Q: The target is a ferric uptake regulation protein from Betaproteobacteria, possibly a single domain of it: MEPLVAKPNLAGHLRACGVTPTQQRLIISEVLFDKRQHLSAEQILRKVAHRDASVSRATVYNTLNLFVDKKLIKALIINKSKVFYDTNVSNHHHVYNVDTGELVDVCADHVVISALPPLPSGIELEGADVVIRVRQAPVA

The starting design is a 64-residue minibinder: GLRFVARMLYYPKDDDEEPVYHEFSAGEDDDDYEANERAFDNFLKKVKKEKKKGGSVIVNFYIE

The two are predicted to dock like this:
Amino acid sequence: MEPLVAKPNLAGHLRACGVTPTQQRLIISEVLFDKRQHLSAEQILRKVAHRDASVSRATVYNTLNLFVDKKLIKALIINKSKVFYDTNVSNHHHVYNVDTGELVDVCADHVVISALPPLPSGIELEGADVVIRVRQAPVA
Amino acid sequence: GLRFVARMLYYPKDDDEEPVYHEFSAGEDDDDYEANERAFDNFLKKVKKEKKKGGSVIVNFYIE
């Protein structure tokens, strides 16, 4: 199975988005761009530590934030305890199962947003992300 | 009904400190517009405060 971005191409991938490919950033990129995936912050921390235990939590968080800012990945903040990072940066939505903790992609054209609440003054809409929350059905 | 949701996550520079989370939401069925405006203003003030600390701040908006 080929990675989303092959290891020899990671440095070029980062540079194309305006990110200097330091060794620590490359290690984090290797975890992220292994495949199209949603990874929690905890999963990323564990996978990075497995490759190089010297990479600090702060370095991982700063790099993830930089990658979000440079549009290499998207962040999805589910609640105070659960943040996912998504290597699919195309326009799409998500289904989150509150019982299993699983996150699944939904094509943007499968969801119609008919109305938005008023935005505060000084705010301009850039886009909308829909999170559909589901749970396991009771067993009869 | 649908809710407009704003979420902020702050990752401190210091590994010893926990991430900080702030949230605002307003439902399409909410009647108290002025309370929602004040709550959103307070959320934005918290975002501004966290941005001054020098760690990493993420702010996202959702329809839920």

Where do they meet?

A: The binder's third strand runs along target Asp129 to Val131 and crosses target Ala75 to Ile77. On one side, binder Phe4 and Phe40 cover a proline-rich target loop around Pro120. On the other, binder loops reach a target helix bearing Arg57 and Tyr61. All structures and outcomes here are computed predictions, assessed where the two proteins meet, and none is measured.

Q: The first trial swaps Y11E, E17Y and I58E into the binder. What happens?

A: It scores below the start, which stays the best design so far, and has no reliable predicted binding position. Binder Tyr11 lies against target Tyr61, and binder Ile58 against target Ala75 and Ile77, so both glutamates probably bring charge to surfaces suited to nonpolar contact. Binder Glu17, in a loop, has no lasting contact to lose.

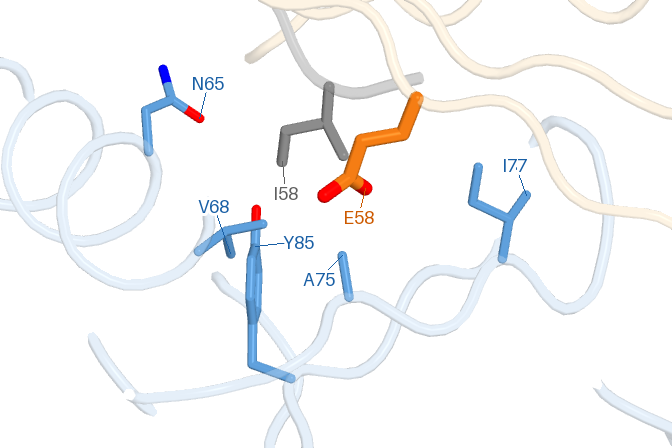
I58E near target Ala75, Ile77 and Tyr85, with the old side chain gray, the new one orange and target residues blue. Only one of the repeated predictions is pictured each time, with dashes for its possible hydrogen bonds; only those that persist from model to model count as bonds in the text.

Q: What about Y11W with N60S?

A: The pair scores above the start and is carried forward. Binder Trp11 keeps the contact with target Tyr61 but drops tyrosine's hydrogen bond to target Tyr85. On the third strand, binder Ser60 touches target Ile77 without asparagine's bond to the target Ala75 backbone. A broader ring or a smaller strand residue may fit better, but the contacts do not clearly explain the gain.

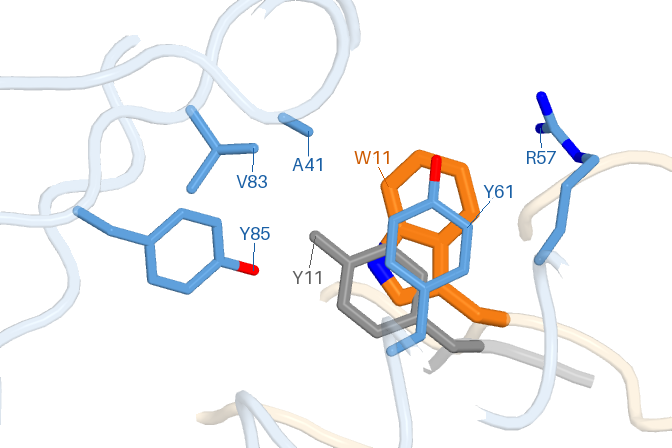
Y11W among target Ala41, Tyr61, Val83 and Tyr85.

Q: How do F4L, Y21L and E64H fare?

A: They score far below the best design so far, with no dependable placement on the target. Binder Phe4 on the first strand meets target Pro117 and Leu119, binder Tyr21 on the second meets target Asn79 and Lys80, and binder Glu64 forms a salt bridge with target Arg133. Shrinking both rings may cost surface coverage, though no swap can be blamed individually.

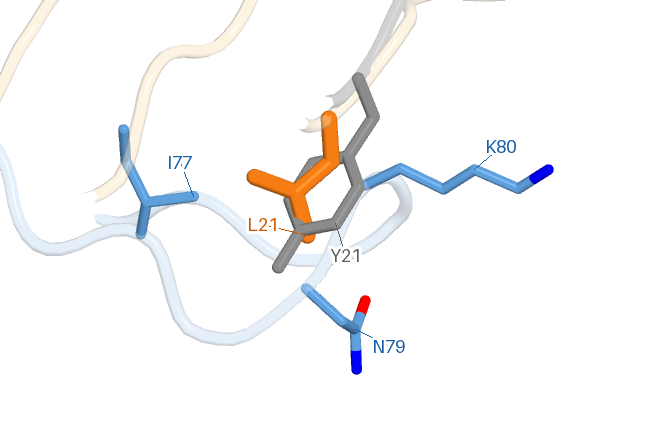
Y21L beside target Ile77, Asn79 and Lys80.

Q: And W11Y, D15E and S56Y?

A: This trial comes in below the best design so far. Binder Tyr11 still meets target Tyr61. In the binder's loops, Glu15 gains a salt bridge to target Arg57 but loses aspartate's backbone bond to target Ala58, while Tyr56 trades serine's bond to target Asn62 for bonds to target Asn65 and Tyr85. Binder Ile58 shifts off those last two residues, so the new ring may be crowding it.

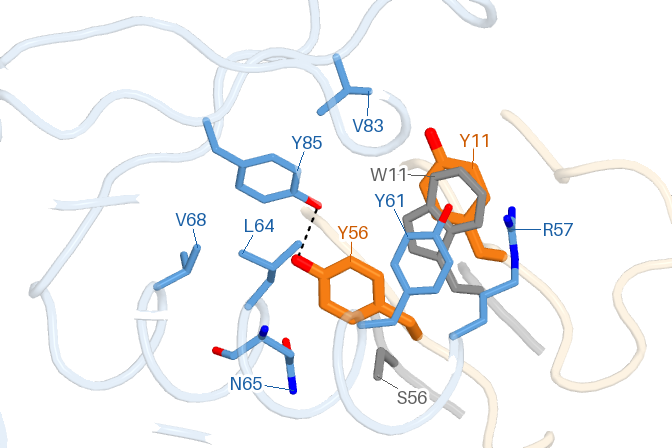
S56Y and W11Y near target Tyr61, Asn65 and Tyr85.

Q: What comes of F40L with S56R?

A: The result scores below the best design so far, and its docking is uncertain. Phe40, on the binder's helix, covers target Pro120 and Ile123, which leucine may do less fully. Binder Ser56 sits close against the target helix, bonding to the Asn62 backbone, where a long, charged arginine may be hard to accommodate.

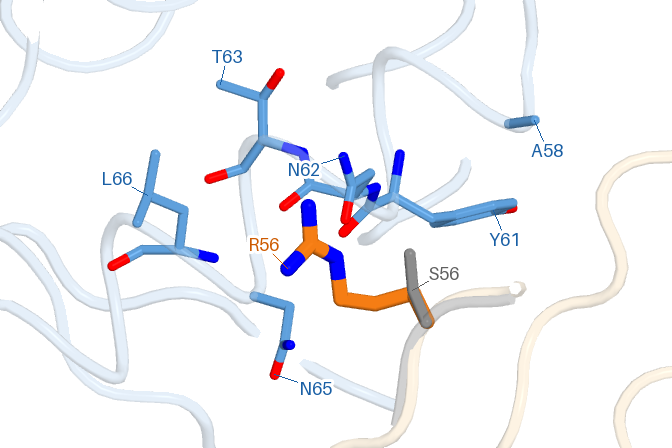
S56R, overlaid on the earlier design's pose, near target Tyr61, Asn62 and Asn65.

Q: Suppose the swaps are E37N and E64Q?

A: That variant falls below the best design so far and lacks a trustworthy predicted complex. Glu37, on the binder's helix, only grazes target Pro120 and Ser121, while binder Glu64 pairs with target Arg133. Glutamine keeps that reach without the charge, but the old contacts cannot show which swap matters.

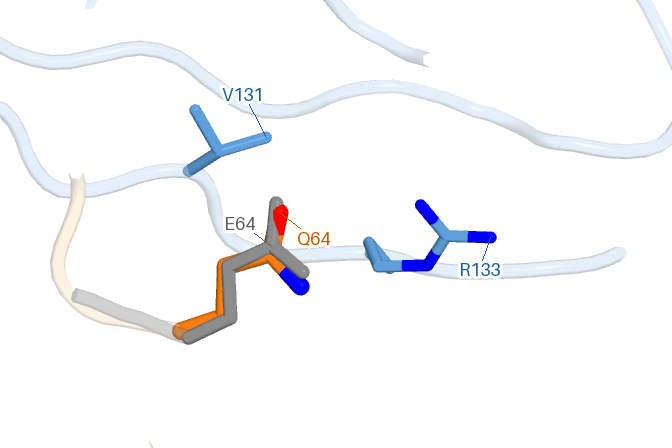
E64Q next to target Val131 and Arg133.

Q: Where do W11Y, I58L and S60N land?

A: About level with the best design so far, which stays in place. Binder Tyr11 keeps target Tyr61, and binder Asn60 regains the backbone bond to target Ala75. Binder Leu58 touches target Val68, Ala75 and Ile77, where isoleucine touches Asn65, Ala75 and Tyr85. This patch seems to accept either branched hydrophobic residue.

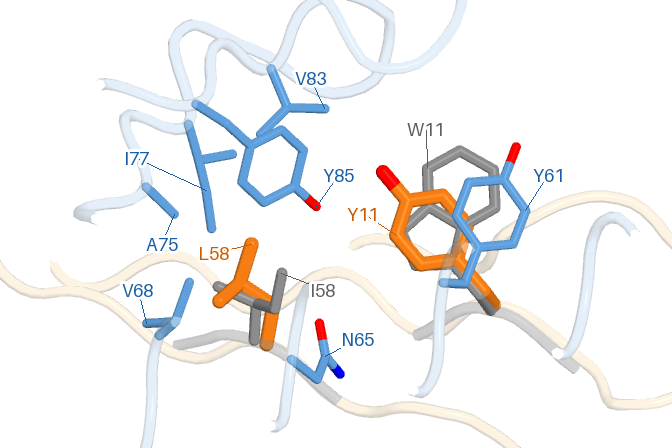
I58L and W11Y with target Tyr61, Val68, Ala75 and Ile77.

Q: What do R7F, W11Y and F40L do?

A: They score far below the best design so far, leaving no credible docked arrangement. Arg7, on the binder's first strand, lies along target Ile77 and Ile78 and hydrogen-bonds to the Ile77 backbone. Phenylalanine removes a like charge near target Arg133, but its side chain cannot donate that bond. The rings facing target Tyr61 and Pro120 also shrink or disappear, so the cause may be shared.

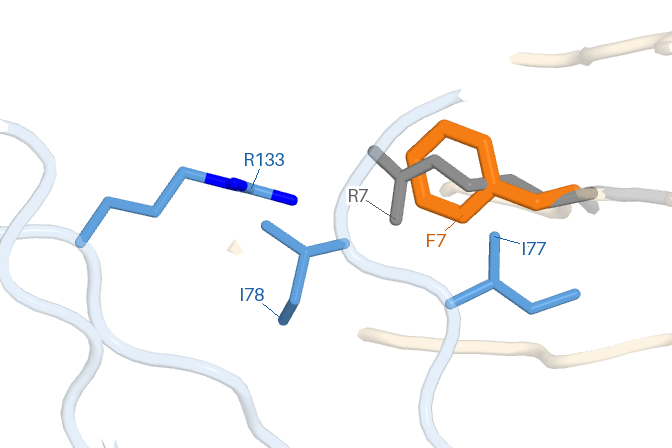
R7F beside target Ile77, Ile78 and Arg133.

Q: How about A26V, I63L and E64S?

A: These score above the best design so far, and all are kept. On the binder's second strand, Val26 reaches target Pro118, where alanine has no steady contact. Binder Leu63 keeps the backbone bonds to target Asp129 and Val131, while its side chain moves from target Leu116 to Ile113 and Pro117. Binder Ser64 replaces the salt bridge with hydrogen bonds to target Arg133 and the Val131 backbone. Closer nonpolar packing plausibly helps, and the salt bridge appears dispensable here.

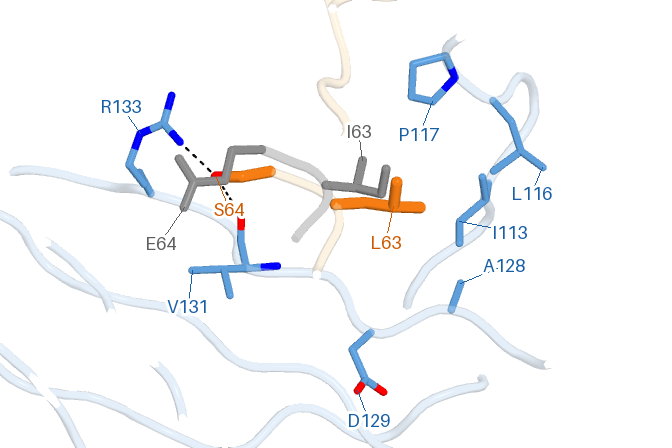
I63L and E64S near target Ile113, Pro117, Val131 and Arg133.

Q: What follows from E28W and Y62W?

A: A result far below the best design so far, with no firm prediction of how it sits. Binder Tyr62, on the third strand, nestles among target Leu76, Ile77, Asp129 and Val131 and bonds to the Ile77 backbone. Tryptophan is bulkier and lacks the hydroxyl, so it may not fit. The tryptophan replacing binder Glu28, in a loop against target Pro117, could also interfere.

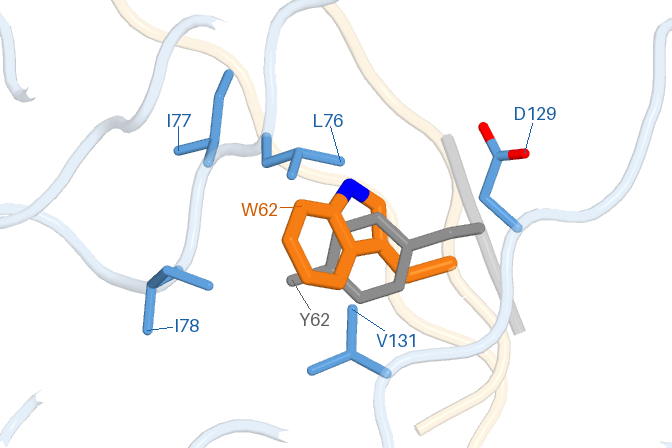
Y62W among target Leu76, Ile77, Asp129 and Val131.

Q: And W11F paired with F40L?

A: It too scores far below the best design so far, without a reliable bound position. Binder Trp11 spans target Tyr61 and Val83, and phenylalanine offers less surface and no hydrogen bond donor. Leucine again removes the binder ring over target Pro120 and Ile123. Every variant with F40L has lost ground, which casts suspicion on it, although it never appears alone.

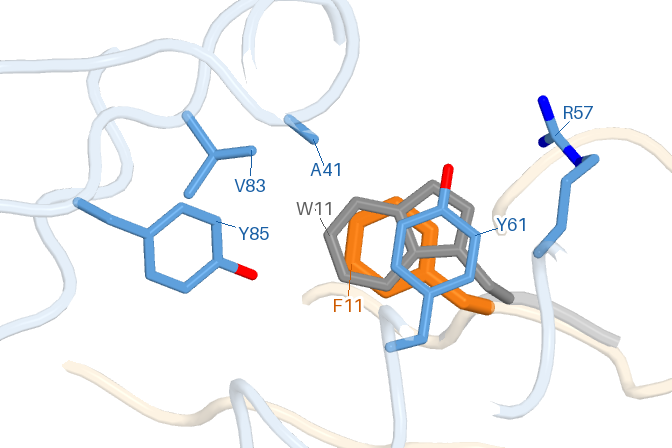
W11F facing target Tyr61, Val83 and Tyr85.

Q: What is the outcome of W11Y with E37N?

A: It scores above the best design so far and takes its place. Binder Tyr11 keeps target Tyr61 but lets go of Val83. Binder Asn37 retains glutamate's hydrogen bonds to the side chain and backbone of target Ser121, with less packing against that loop. A short, neutral amide may suit this spot, but the contacts give no clear reason for the improvement.

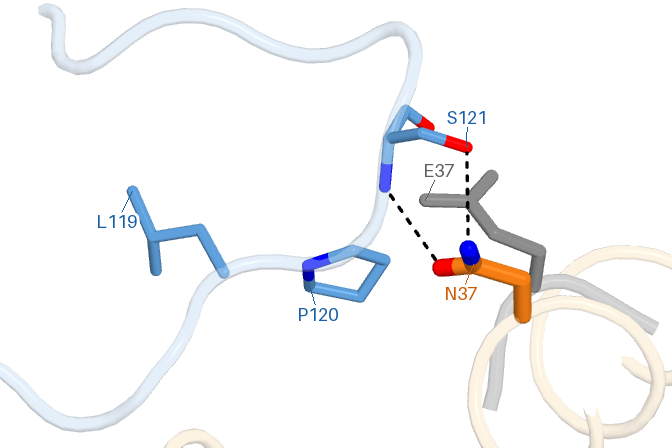
E37N by target Leu119, Pro120 and Ser121.

Q: What happens with Y10R, Y11W and F61Y?

A: The combination scores above the best design so far and is carried forward. Binder Trp11 now touches target Ala41, Tyr61 and Val83 and bonds to Tyr85, where tyrosine meets only Tyr61. Binder Asp15 also gains a salt bridge to target Arg57. On the binder's strands, Arg10 makes no steady contact and Tyr61 just brushes target Asp129. Tryptophan is the visible change, but the others may help indirectly, since an earlier gain came with the reverse swap.

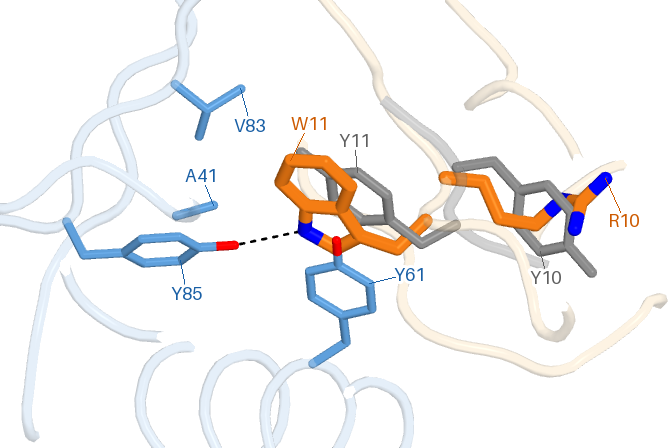
Y11W and Y10R, shown with target Ala41, Tyr61, Val83 and Tyr85.

Q: How do F24M, V26S and L63E compare?

A: They fall far below the best design so far, and the binder's placement becomes uncertain. Binder Phe24 and Val26 cover target Pro120 and Pro118, and binder Leu63 tucks against target Ile113, Pro117 and Val130. A flexible methionine, a polar serine and especially a charged glutamate probably match this greasy surface poorly.

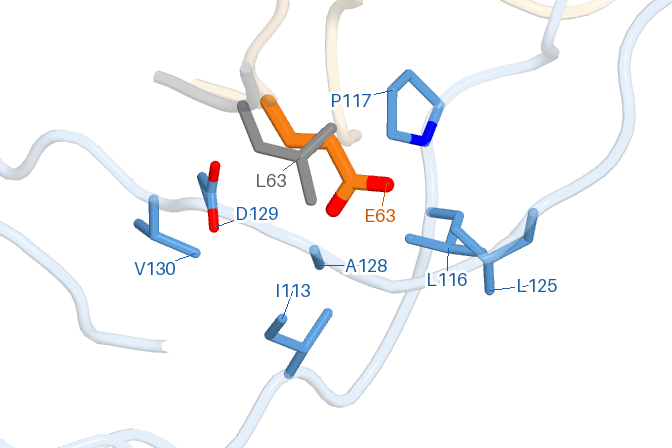
L63E, overlaid on the earlier design's pose, near target Ile113, Pro117 and Val130.

Q: What about M8A, Y21I and S56Y?

A: Far below the best design so far is where they score, with no convincing complex predicted. Binder Met8, on the first strand, hardly reaches target Ile77, but binder Tyr21 covers target Ile77, Asn79 and Lys80. Binder Ser56 bonds closely to target Tyr61 and Asn62. Losing a ring at 21 and adding bulk at 56 both echo earlier setbacks, though neither is isolated.

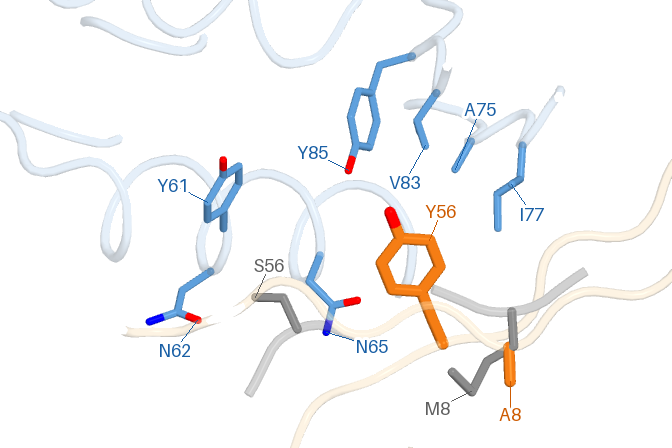
S56Y and M8A, overlaid on the earlier design's pose, near target Tyr61, Asn62 and Ile77.

Q: And F4Y with L9M?

A: The pair scores about the same as the best design so far and is not kept. Binder Tyr4 covers target Leu119, Pro120 and Ile123 just as phenylalanine does. Further along the strand, binder Met9 rests against target Lys80 and Val83, which leucine only skims. Both swaps largely preserve the chemistry, which may explain the tie.

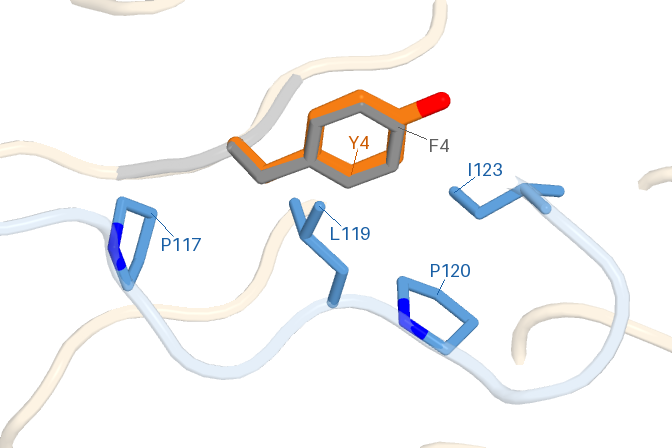
F4Y against target Leu119, Pro120 and Ile123.

Q: What do D30L, S60I and S64N give?

A: A design that scores far below the best design so far and has no dependable docking. Binder Ser60 bonds to the backbone of target Ala75 and Ile77, where isoleucine adds bulk without a polar group. Asparagine may disturb the bond from binder Ser64 to the target Val131 backbone. Binder Asp30, in a loop, only grazes target Pro118, so the strand swaps look the likelier causes.

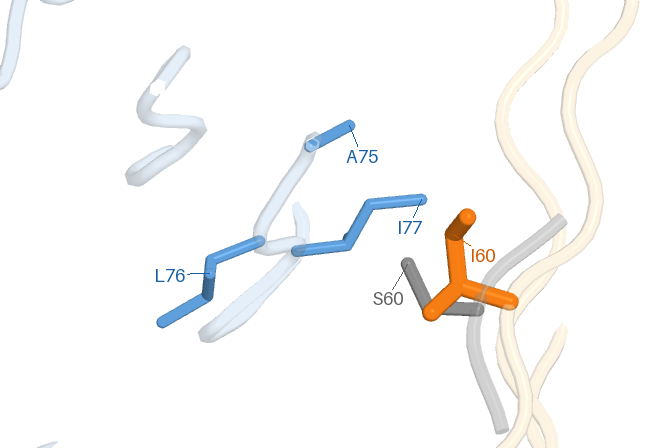
S60I beside target Ala75, Leu76 and Ile77.

Q: Which design is best overall?

A: The one from the Y10R, Y11W and F61Y trial, which also carries A26V, E37N, N60S, I63L and E64S. It scores far above the start, with a confidently predicted interface: GLRFVARMLRWPKDDDEEPVYHEFSVGEDDDDYEANNRAFDNFLKKVKKEKKKGGSVIVSYYLS

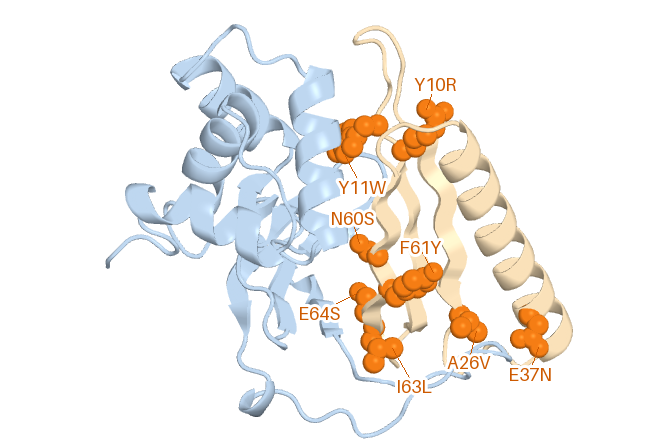
The whole final complex, with the target pale blue, the binder pale orange and side chains that differ from the start as orange spheres.

Q: What does this target want from a binder?

A: The predictions favor a strand that pairs with the backbone of target Asp129 and Val131, with binder Tyr62 against target Leu76 and a hydrophobic residue at 63 against target Ile113 and Val130. Binder 58 suits isoleucine or leucine, binder 60 a small hydrogen-bonding residue, and binder 64 serine. Binder Arg7 and Tyr21 hold the target strand around Ile77.

Over the target's proline-rich loop, they favor rings at binder 4, 24 and 40, valine at 26, and Asn37 bonding to target Ser121. At the target helix, they favor tryptophan or tyrosine at binder 11, Asp15 near target Arg57, and a compact Ser56.

They disfavor charge at binder 11, 58 or 63, extra bulk at 56 or 62, isoleucine at 60, and losing the rings at 4, 21 or 40. Because every trial combines swaps, each single-position preference remains an inference.